# Tuning a helical minibinder against a bacterial ATPase

The target is a bacterial ATPase, or possibly one domain of it: MQKDVRKFGNSDKRGRVNTSNDPYLDQAGLPEPALCSECGAVYRKKRWFFDNEEAALLKRDAATRNVVCPGCRKIKDRYAEGFVSLRGAYLWQHEAEIRSMLRNEEHKAMAKNPLSRIISMERSADDMLIETTEEKLAEHLGRALHKAHQGDLKVTWADDHAVCRVDWRRDA

The starting binder has 81 residues: QEELDEEEEELAQQFKDLMQQAKKKWHKEIREQMRREIKEGPNRDEEEPDERFDDGTRRYREELEELRRRYKERRRRLRRQ

Predicted complex (target, then binder):
Amino acid sequence: MQKDVRKFGNSDKRGRVNTSNDPYLDQAGLPEPALCSECGAVYRKKRWFFDNEEAALLKRDAATRNVVCPGCRKIKDRYAEGFVSLRGAYLWQHEAEIRSMLRNEEHKAMAKNPLSRIISMERSADDMLIETTEEKLAEHLGRALHKAHQGDLKVTWADDHAVCRVDWRRDA
Amino acid sequence: QEELDEEEEELAQQFKDLMQQAKKKWHKEIREQMRREIKEGPNRDEEEPDERFDDGTRRYREELEELRRRYKERRRRLRRQ
Repeated sequence: MQKDVRKFGNSDKRGRVNTSNDPYLDQAGLPEPALCSECGAVYRKKRWFFDNEEAALLKRDAATRNVVCPGCRKIKDRYAEGFVSLRGAYLWQHEAEIRSMLRNEEHKAMAKNPLSRIISMERSADDMLIETTEEKLAEHLGRALHKAHQGDLKVTWADDHAVCRVDWRRDA
Repeated sequence: QEELDEEEEELAQQFKDLMQQAKKKWHKEIREQMRREIKEGPNRDEEEPDERFDDGTRRYREELEELRRRYKERRRRLRRQ
């Protein structure tokens, strides 16, 4: 289903473009190296990543710039681009297992991109609403849940693919 | 020349702030819509609310287009005089 979006020439924006205007990303980059004071992510080569040995070395290096990474800032501001709704009695009968699975999927996503985070998992009445910093993480959480626990899954993207909405339900 | 560059930079920052505010409003609307759909329960599960997502997206796009129009006009005026 995914279509190649290179029809309009060679824009460097085709992989990250377009109407998604993320004010948390620094287009010019930060002075390097930098270390996130909240989560410990390291910034080098205009990328954030986790590396415990490098983080430890950077903490001793006076040239290290300590900042708060975009992922942690989005969490503090509740800046969500992914929305997941979980419903049904099965959810609560398996709540601990489902929560643990979703956190594990976040952990795997963070290993590839520290900015891909769950912002919140909030119970509202008998349902659970999850918000993520990144739209693709929301889709991934929904598909992972469907693969592990079946149920009815619906994934909806905004027209520009800037926001993902996921609805999952299982009654029994 | 130097004053114009500073004024254009301030204008661009104001535009970025307004776009961020519009996006936060849109995300709030999406969250409110999802919570509303949860409260309404099973009737929404049968059919399909998949396109009602679009109303909020349309309003967001209209707001962005208006912000872009205002920004371009103000930048053009700065460049003239």

The binder's two helices lie across a sheet of the target. Target Phe83, Leu129 and Val163 offer nonpolar surface among charged residues such as Glu122, Glu131, Lys154 and Arg165, while loops carrying Asn21, Tyr79 and Asp159 border the site. Every structure and binding effect described here is computed, not measured.

## Trial 1: Ile38Leu, Phe53Trp

Binder Ile38, on the first helix, touches target Ser85, Arg87 and Asp127; Phe53, on the second, touches Ala158, Val163 and Arg165. The variant comes out about level in the prediction and is not kept. The binder shifts, putting Leu38 on target Leu129 and Trp53 along Val163 to Arg165, but its Arg31 loses a salt bridge to Glu131. Gains and losses may cancel.

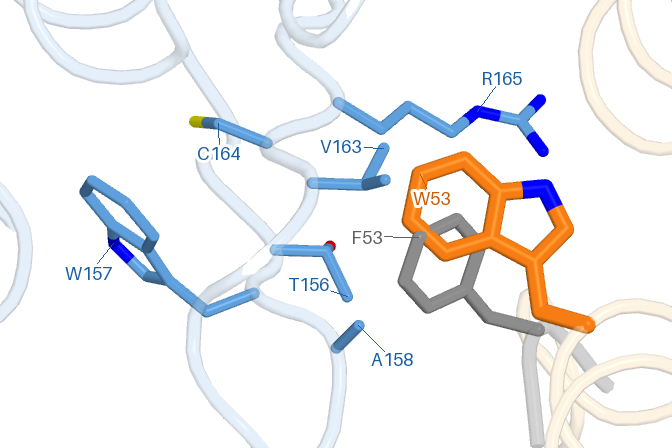
Phe53Trp near target Ala158, Val163 and Arg165, with the old side chain gray, the new one orange and target residues blue. Each close-up shows one of several predicted models, with close polar atoms joined by dashes; the description keeps to bonds found in a majority of the models.

## Trial 2: Arg31Asn, Arg35Leu

These first-helix arginines form salt bridges to target Glu131 and Glu122, respectively, though both sit near positive Arg78. The variant is expected to be a weaker binder. It has no reliable placement, suggesting that the attractions outweigh the repulsion.

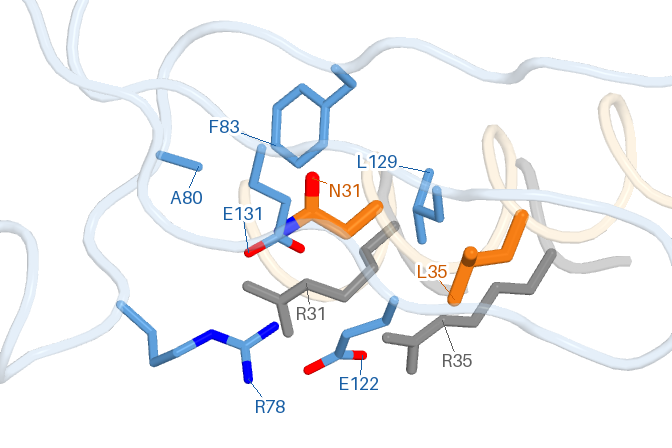
Arg31Asn and Arg35Leu, overlaid on the earlier pose, near target Arg78, Glu122 and Glu131.

## Trial 3: Glu37Tyr, Arg61Phe

Binder Glu37 pairs with target Arg165, and Arg61, on the second helix, with Asp159. This design falls behind in the prediction, and its position is uncertain. Neutral rings cannot form those salt bridges, which probably matters.

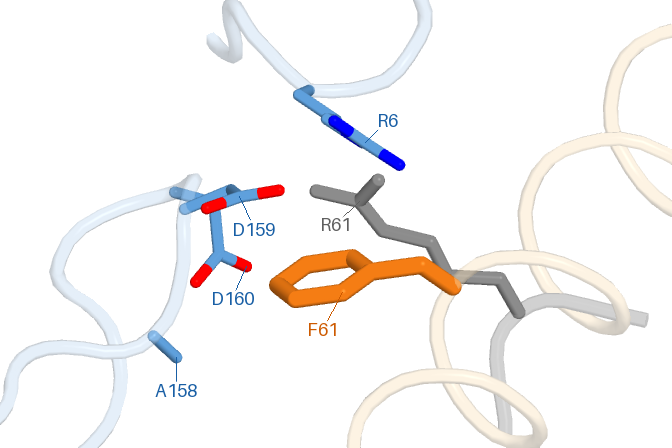
Arg61Phe near target Ala158, Asp159 and Asp160.

## Trial 4: Arg31His, Pro42Gly, Asp45Trp

Binder Arg31 reaches target Glu131, while Pro42 and Asp45, in the connecting loop, have no steady partners. By the model, binding is less likely, and no clear pose emerges. Histidine, shorter and mostly neutral, may miss Glu131, although the loop changes could also contribute.

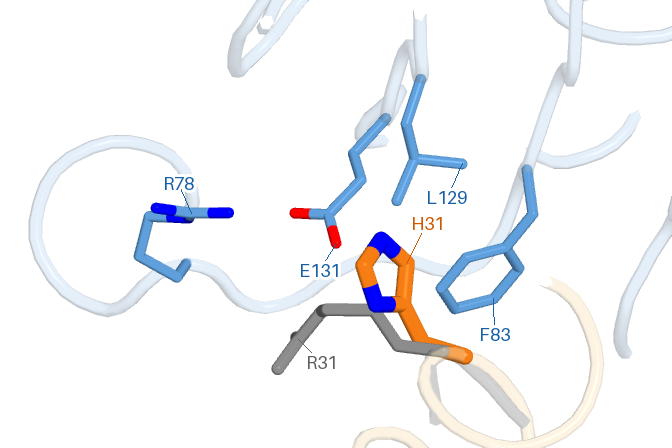
Arg31His, overlaid on the earlier pose, near target Phe83 and Glu131.

## Trial 5: Lys24Trp, Ile38Arg

Binder Lys24, on the first helix, rests against target Tyr79, and Ile38 against Ser85, Arg87 and Asp127. Weaker binding is predicted, with no dependable pose. Arg38 might be repelled by target Arg87, or tryptophan might fit poorly beside the loop.

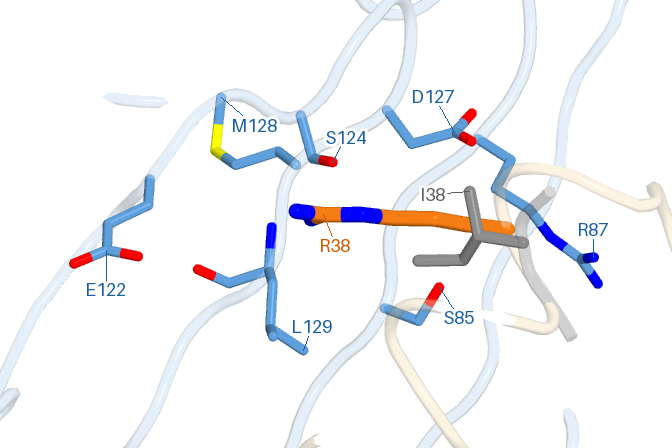
Ile38Arg, overlaid on the earlier pose, near target Arg87, Asp127 and Leu129.

## Trial 6: Asp5Glu, Ile38Phe

Binder Asp5 has no steady partner, and Ile38 lies by target Ser85, Arg87 and Asp127. The variant comes out ahead in the prediction and becomes the best design so far. The binder shifts, and Phe38 covers target Ser124, Asp127, Met128 and Leu129. Burying this surface plausibly helps, though the effect of Glu5, still unengaged, cannot be separated.

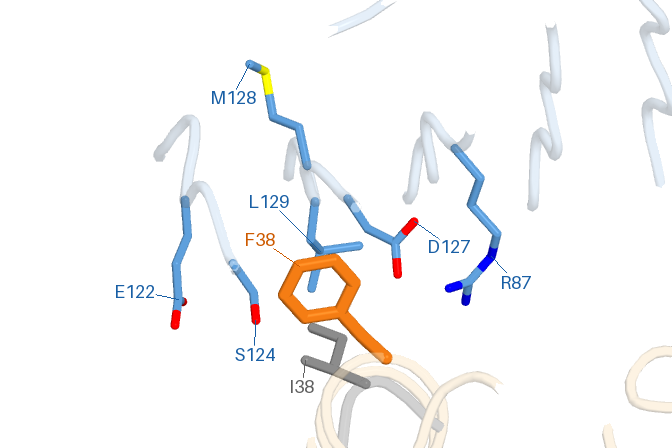
Ile38Phe near target Ser124, Met128 and Leu129, with the old binder overlaid on the new pose.

## Trial 7: Lys16Gln, Phe38Leu

Binder Lys16 makes no lasting contact, while Phe38 covers the patch around target Leu129. The model finds this variant less likely to bind and cannot place it securely. Either the smaller side chain or the lost positive charge could be responsible.

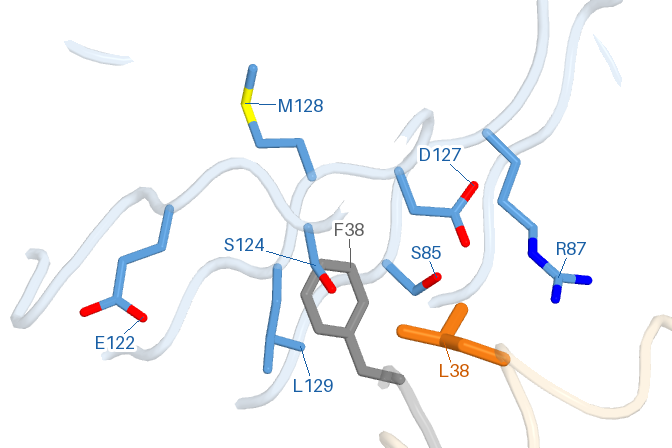
Phe38Leu near target Ser124, Asp127 and Leu129.

## Trial 8: Phe38Leu, Arg61Gln

Binder Phe38 occupies the same patch, and Arg61 now pairs with target Asp160. This combination lands far behind in the prediction, without a settled pose. Glutamine cannot keep the salt bridge, a plausible cost on top of any from leucine.

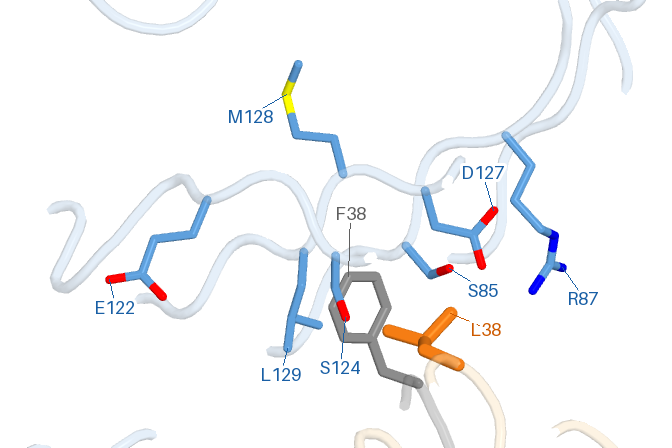
Phe38Leu beside target Asp127, Met128 and Leu129.

## Trial 9: Glu6Arg, Phe38Leu, Pro49Asn

Binder Glu6 has no steady partner, Phe38 lies on the Leu129 patch, and second-helix Pro49 touches target Arg165. The variant is expected to be a stronger binder and becomes the best design so far. In a shifted pose, Leu38 meets target Arg87, Ser124, Asp127 and Leu129, and binder Trp26 gains Ala158 and Asp159. Leucine's effect apparently depends on its companions. Neither Arg6 nor Asn49 holds the target, so any help from them is presumably indirect.

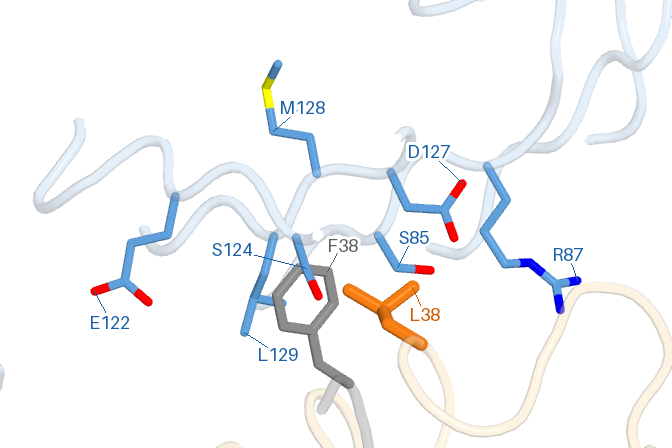
Phe38Leu among target Arg87, Ser124, Asp127 and Leu129.

## Trial 10: Arg44Tyr, Arg75Glu

Neither binder Arg44, in the loop, nor Arg75, late in the second helix, steadily touches the target. The pair comes out ahead in the prediction, giving a new best design so far. Tyr44 lies against target Arg87 and hydrogen-bonds to Arg165; a neutral ring probably suits these positive neighbors better than arginine does. Glu75 stays unengaged, though it may contribute. The binder also shifts, bringing its Met19 and Gln20 onto target Asn21.

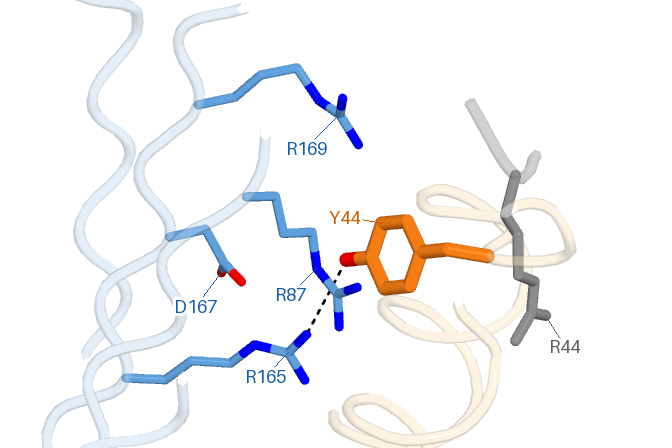
Arg44Tyr near target Arg87 and Arg165.

## Trial 11: Lys16Gln, Lys24Phe

Binder Lys16 grazes target Ser20, and Lys24 now rests on Pro23. The variant is expected to bind much more weakly. Gln16 meets target Phe8 and Phe24 meets Tyr79, while binder Met19 and Gln20 leave Asn21. The ring may favor a pose that sacrifices this loop contact.

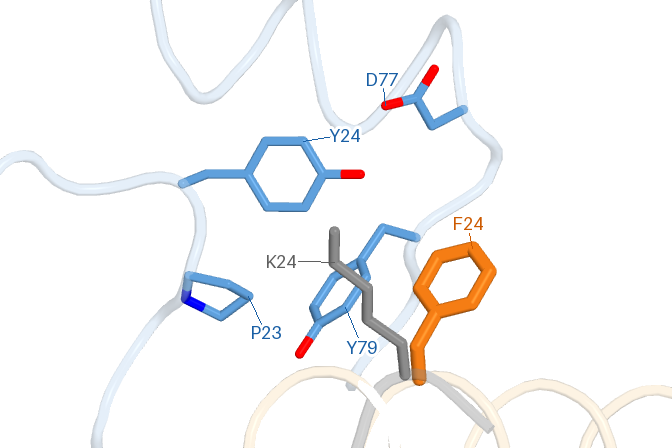
Lys24Phe near target Pro23 and Tyr79.

## Trial 12: Arg31Lys, Arg35Ala, Tyr71Phe

Binder Arg31 touches target Arg78 and Phe83 and pairs with Glu131, Arg35 pairs with Glu122, and Tyr71 has no steady partner. By the model, binding is far less likely, and the placement is unreliable. Alanine cannot form a salt bridge, and lysine, though positive, may not reproduce arginine's reach and flat packing surface.

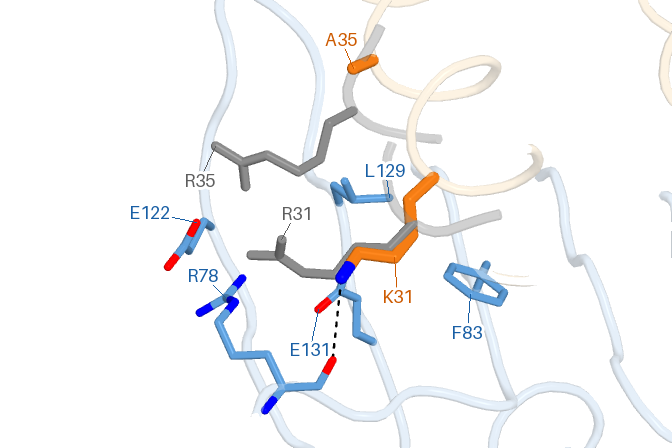
Arg31Lys and Arg35Ala near target Phe83, Glu122 and Glu131.

## Trial 13: Gln1Ser, Lys24Phe, Lys39Arg

Binder Gln1 makes no steady contact, Lys24 touches target Pro23, and Lys39 brushes Ser124. The design drops far behind in the prediction. Ser1 and Arg39 find no partners, Phe24 again meets target Tyr79, and binder Met19, Gln20 and Lys23 lose Asn21. The repetition casts suspicion on Phe24 without isolating it.

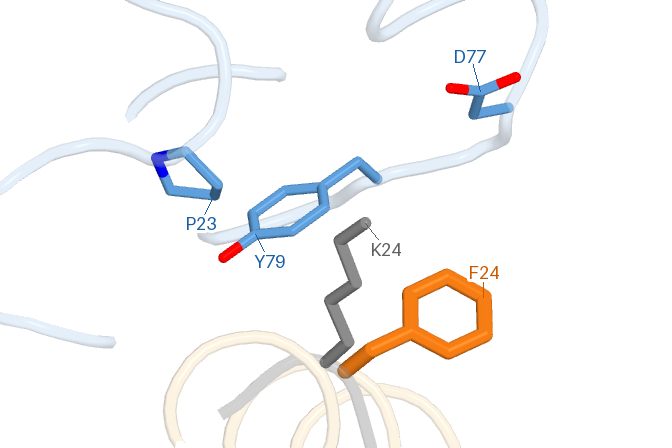
Lys24Phe beside target Pro23, Asp77 and Tyr79.

## Trial 14: Glu8Leu, Ala12Leu

Binder Glu8 and Ala12, early in the first helix, have no steady target partners. The variant is expected to be a weaker binder. Neither leucine engages, yet the pose shifts and binder Met19 and Gln20 leave target Asn21. Direct contacts do not explain why.

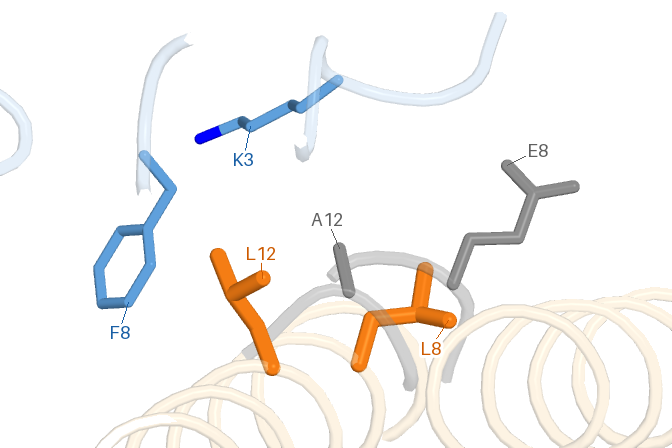
Glu8Leu and Ala12Leu with target Lys3 and Phe8.

## Trial 15: Lys16Gln, Glu37Ala

Binder Lys16 skims target Ser20, while Glu37, near negative Asp167, makes a salt bridge to Arg165 and a backbone hydrogen bond to Arg87. The prediction puts this variant far behind. Gln16 only grazes target Val17, and Ala37 only Arg87. The missing salt bridge is a likely cost, and binder Met19, Gln20 and Tyr60 also lose target Asn21.

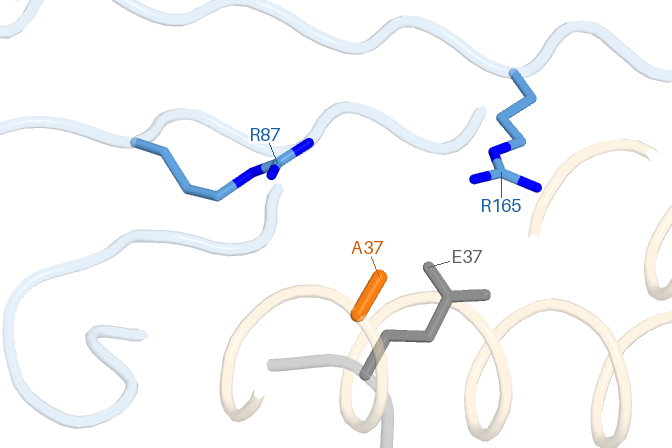
Glu37Ala near target Arg87 and Arg165.

## Trial 16: Glu8Leu, Lys16Gln, Lys24Phe

Binder Glu8 is unengaged, Lys16 brushes target Ser20, and Lys24 lies on Pro23. The model rates binding as much less likely. Leu8 and Gln16 hold nothing, while Phe24 settles against target Tyr24 and Tyr79. This aromatic packing seemingly fails to offset the shift that again takes binder Met19 and Gln20 off Asn21.

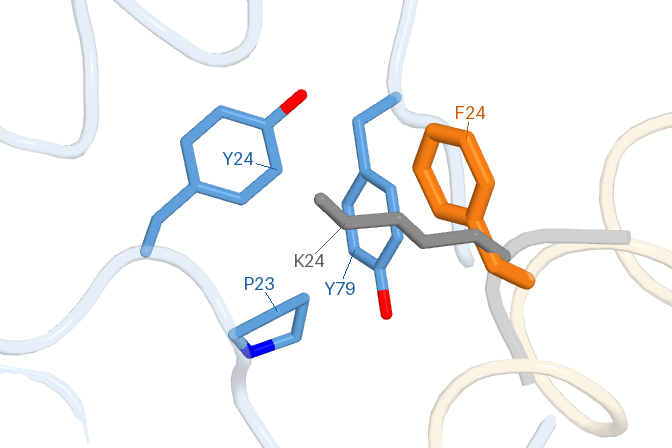
Lys24Phe near target Pro23, Tyr24 and Tyr79.

## Trial 17: Phe15Tyr, Leu38Met, Arg61Leu

Binder Phe15 has no steady partner, Leu38 spans target Glu122, Ser124 and Asp127 to Leu129, and Arg61 pairs with Asp159. Much weaker binding is predicted. Tyr15 stays unengaged, Met38 sits on target Ser85, Asp127 and Leu129, and Leu61 touches Asp159 without complementing its charge. That lost pairing may matter, as may the loosened hold on target Asn21.

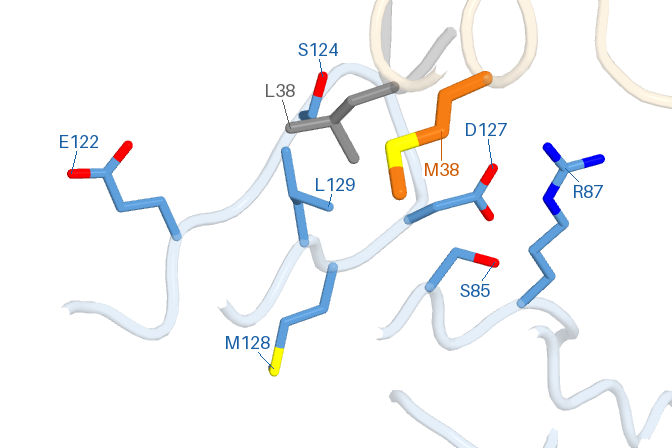
Leu38Met near target Ser85, Asp127 and Leu129.

## Trial 18: Leu38Met, Thr57Phe, Arg61Tyr

Binder Leu38 covers the Leu129 patch, Thr57 touches target Ala158, and Arg61 pairs with Asp159. The variant comes out far behind in the prediction, with no trustworthy pose. Possible causes include the lost charge, crowding by Phe57 and a poorer fit for methionine.

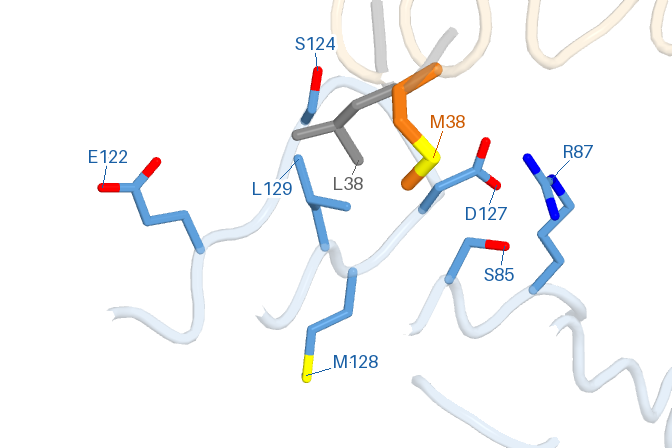
Leu38Met beside target Glu122, Ser124 and Leu129.

## The final design

The best design overall comes from trial 10 and is predicted to bind far better than the start, with a confidently modelled interface. It carries Asp5Glu, Glu6Arg, Ile38Leu, Arg44Tyr, Pro49Asn and Arg75Glu: QEELEREEEELAQQFKDLMQQAKKKWHKEIREQMRRELKEGPNYDEEENDERFDDGTRRYREELEELRRRYKERERRLRRQ

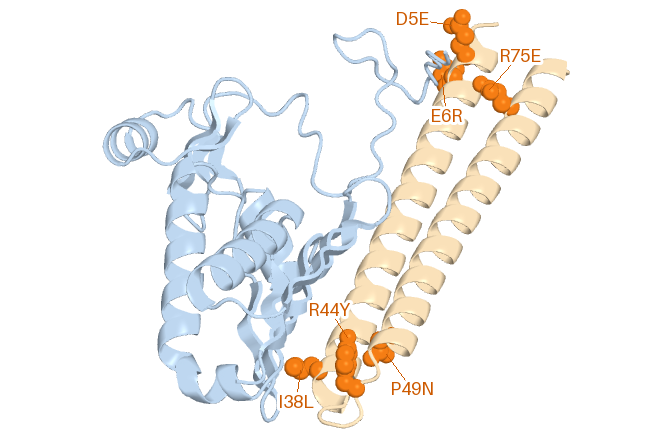
The final complex, with the target pale blue, the binder pale orange and side chains that differ from the start as orange spheres.

## What this target wants from a binder

The predictions favor a nonpolar core, with binder Trp26, Ile30, Met34 and Phe53 covering target Phe83, Leu129, Ala158 and Val163. Position 38 suits leucine or phenylalanine, depending on the surrounding sequence. Tyrosine at 44 fits against target Arg87 and Arg165.

Around this core, they favor complementary charges: binder Arg31 with target Glu131, Arg35 with Glu122, Glu37 with Arg165, and Arg61 with Asp159. Binder Glu46 and Asp50 also pair with Lys154, though neither was varied. At the edge, binder Met19, Gln20, Lys23 and Tyr60 hold target Asn21, and Lys24 rests on Pro23.

The predictions argue against replacing Arg31, Arg35, Glu37 or Arg61, against an aromatic ring at 24, and against glutamine at 16 or methionine or arginine at 38. Because every trial combined mutations, these patterns are firmer than the verdict on any single residue.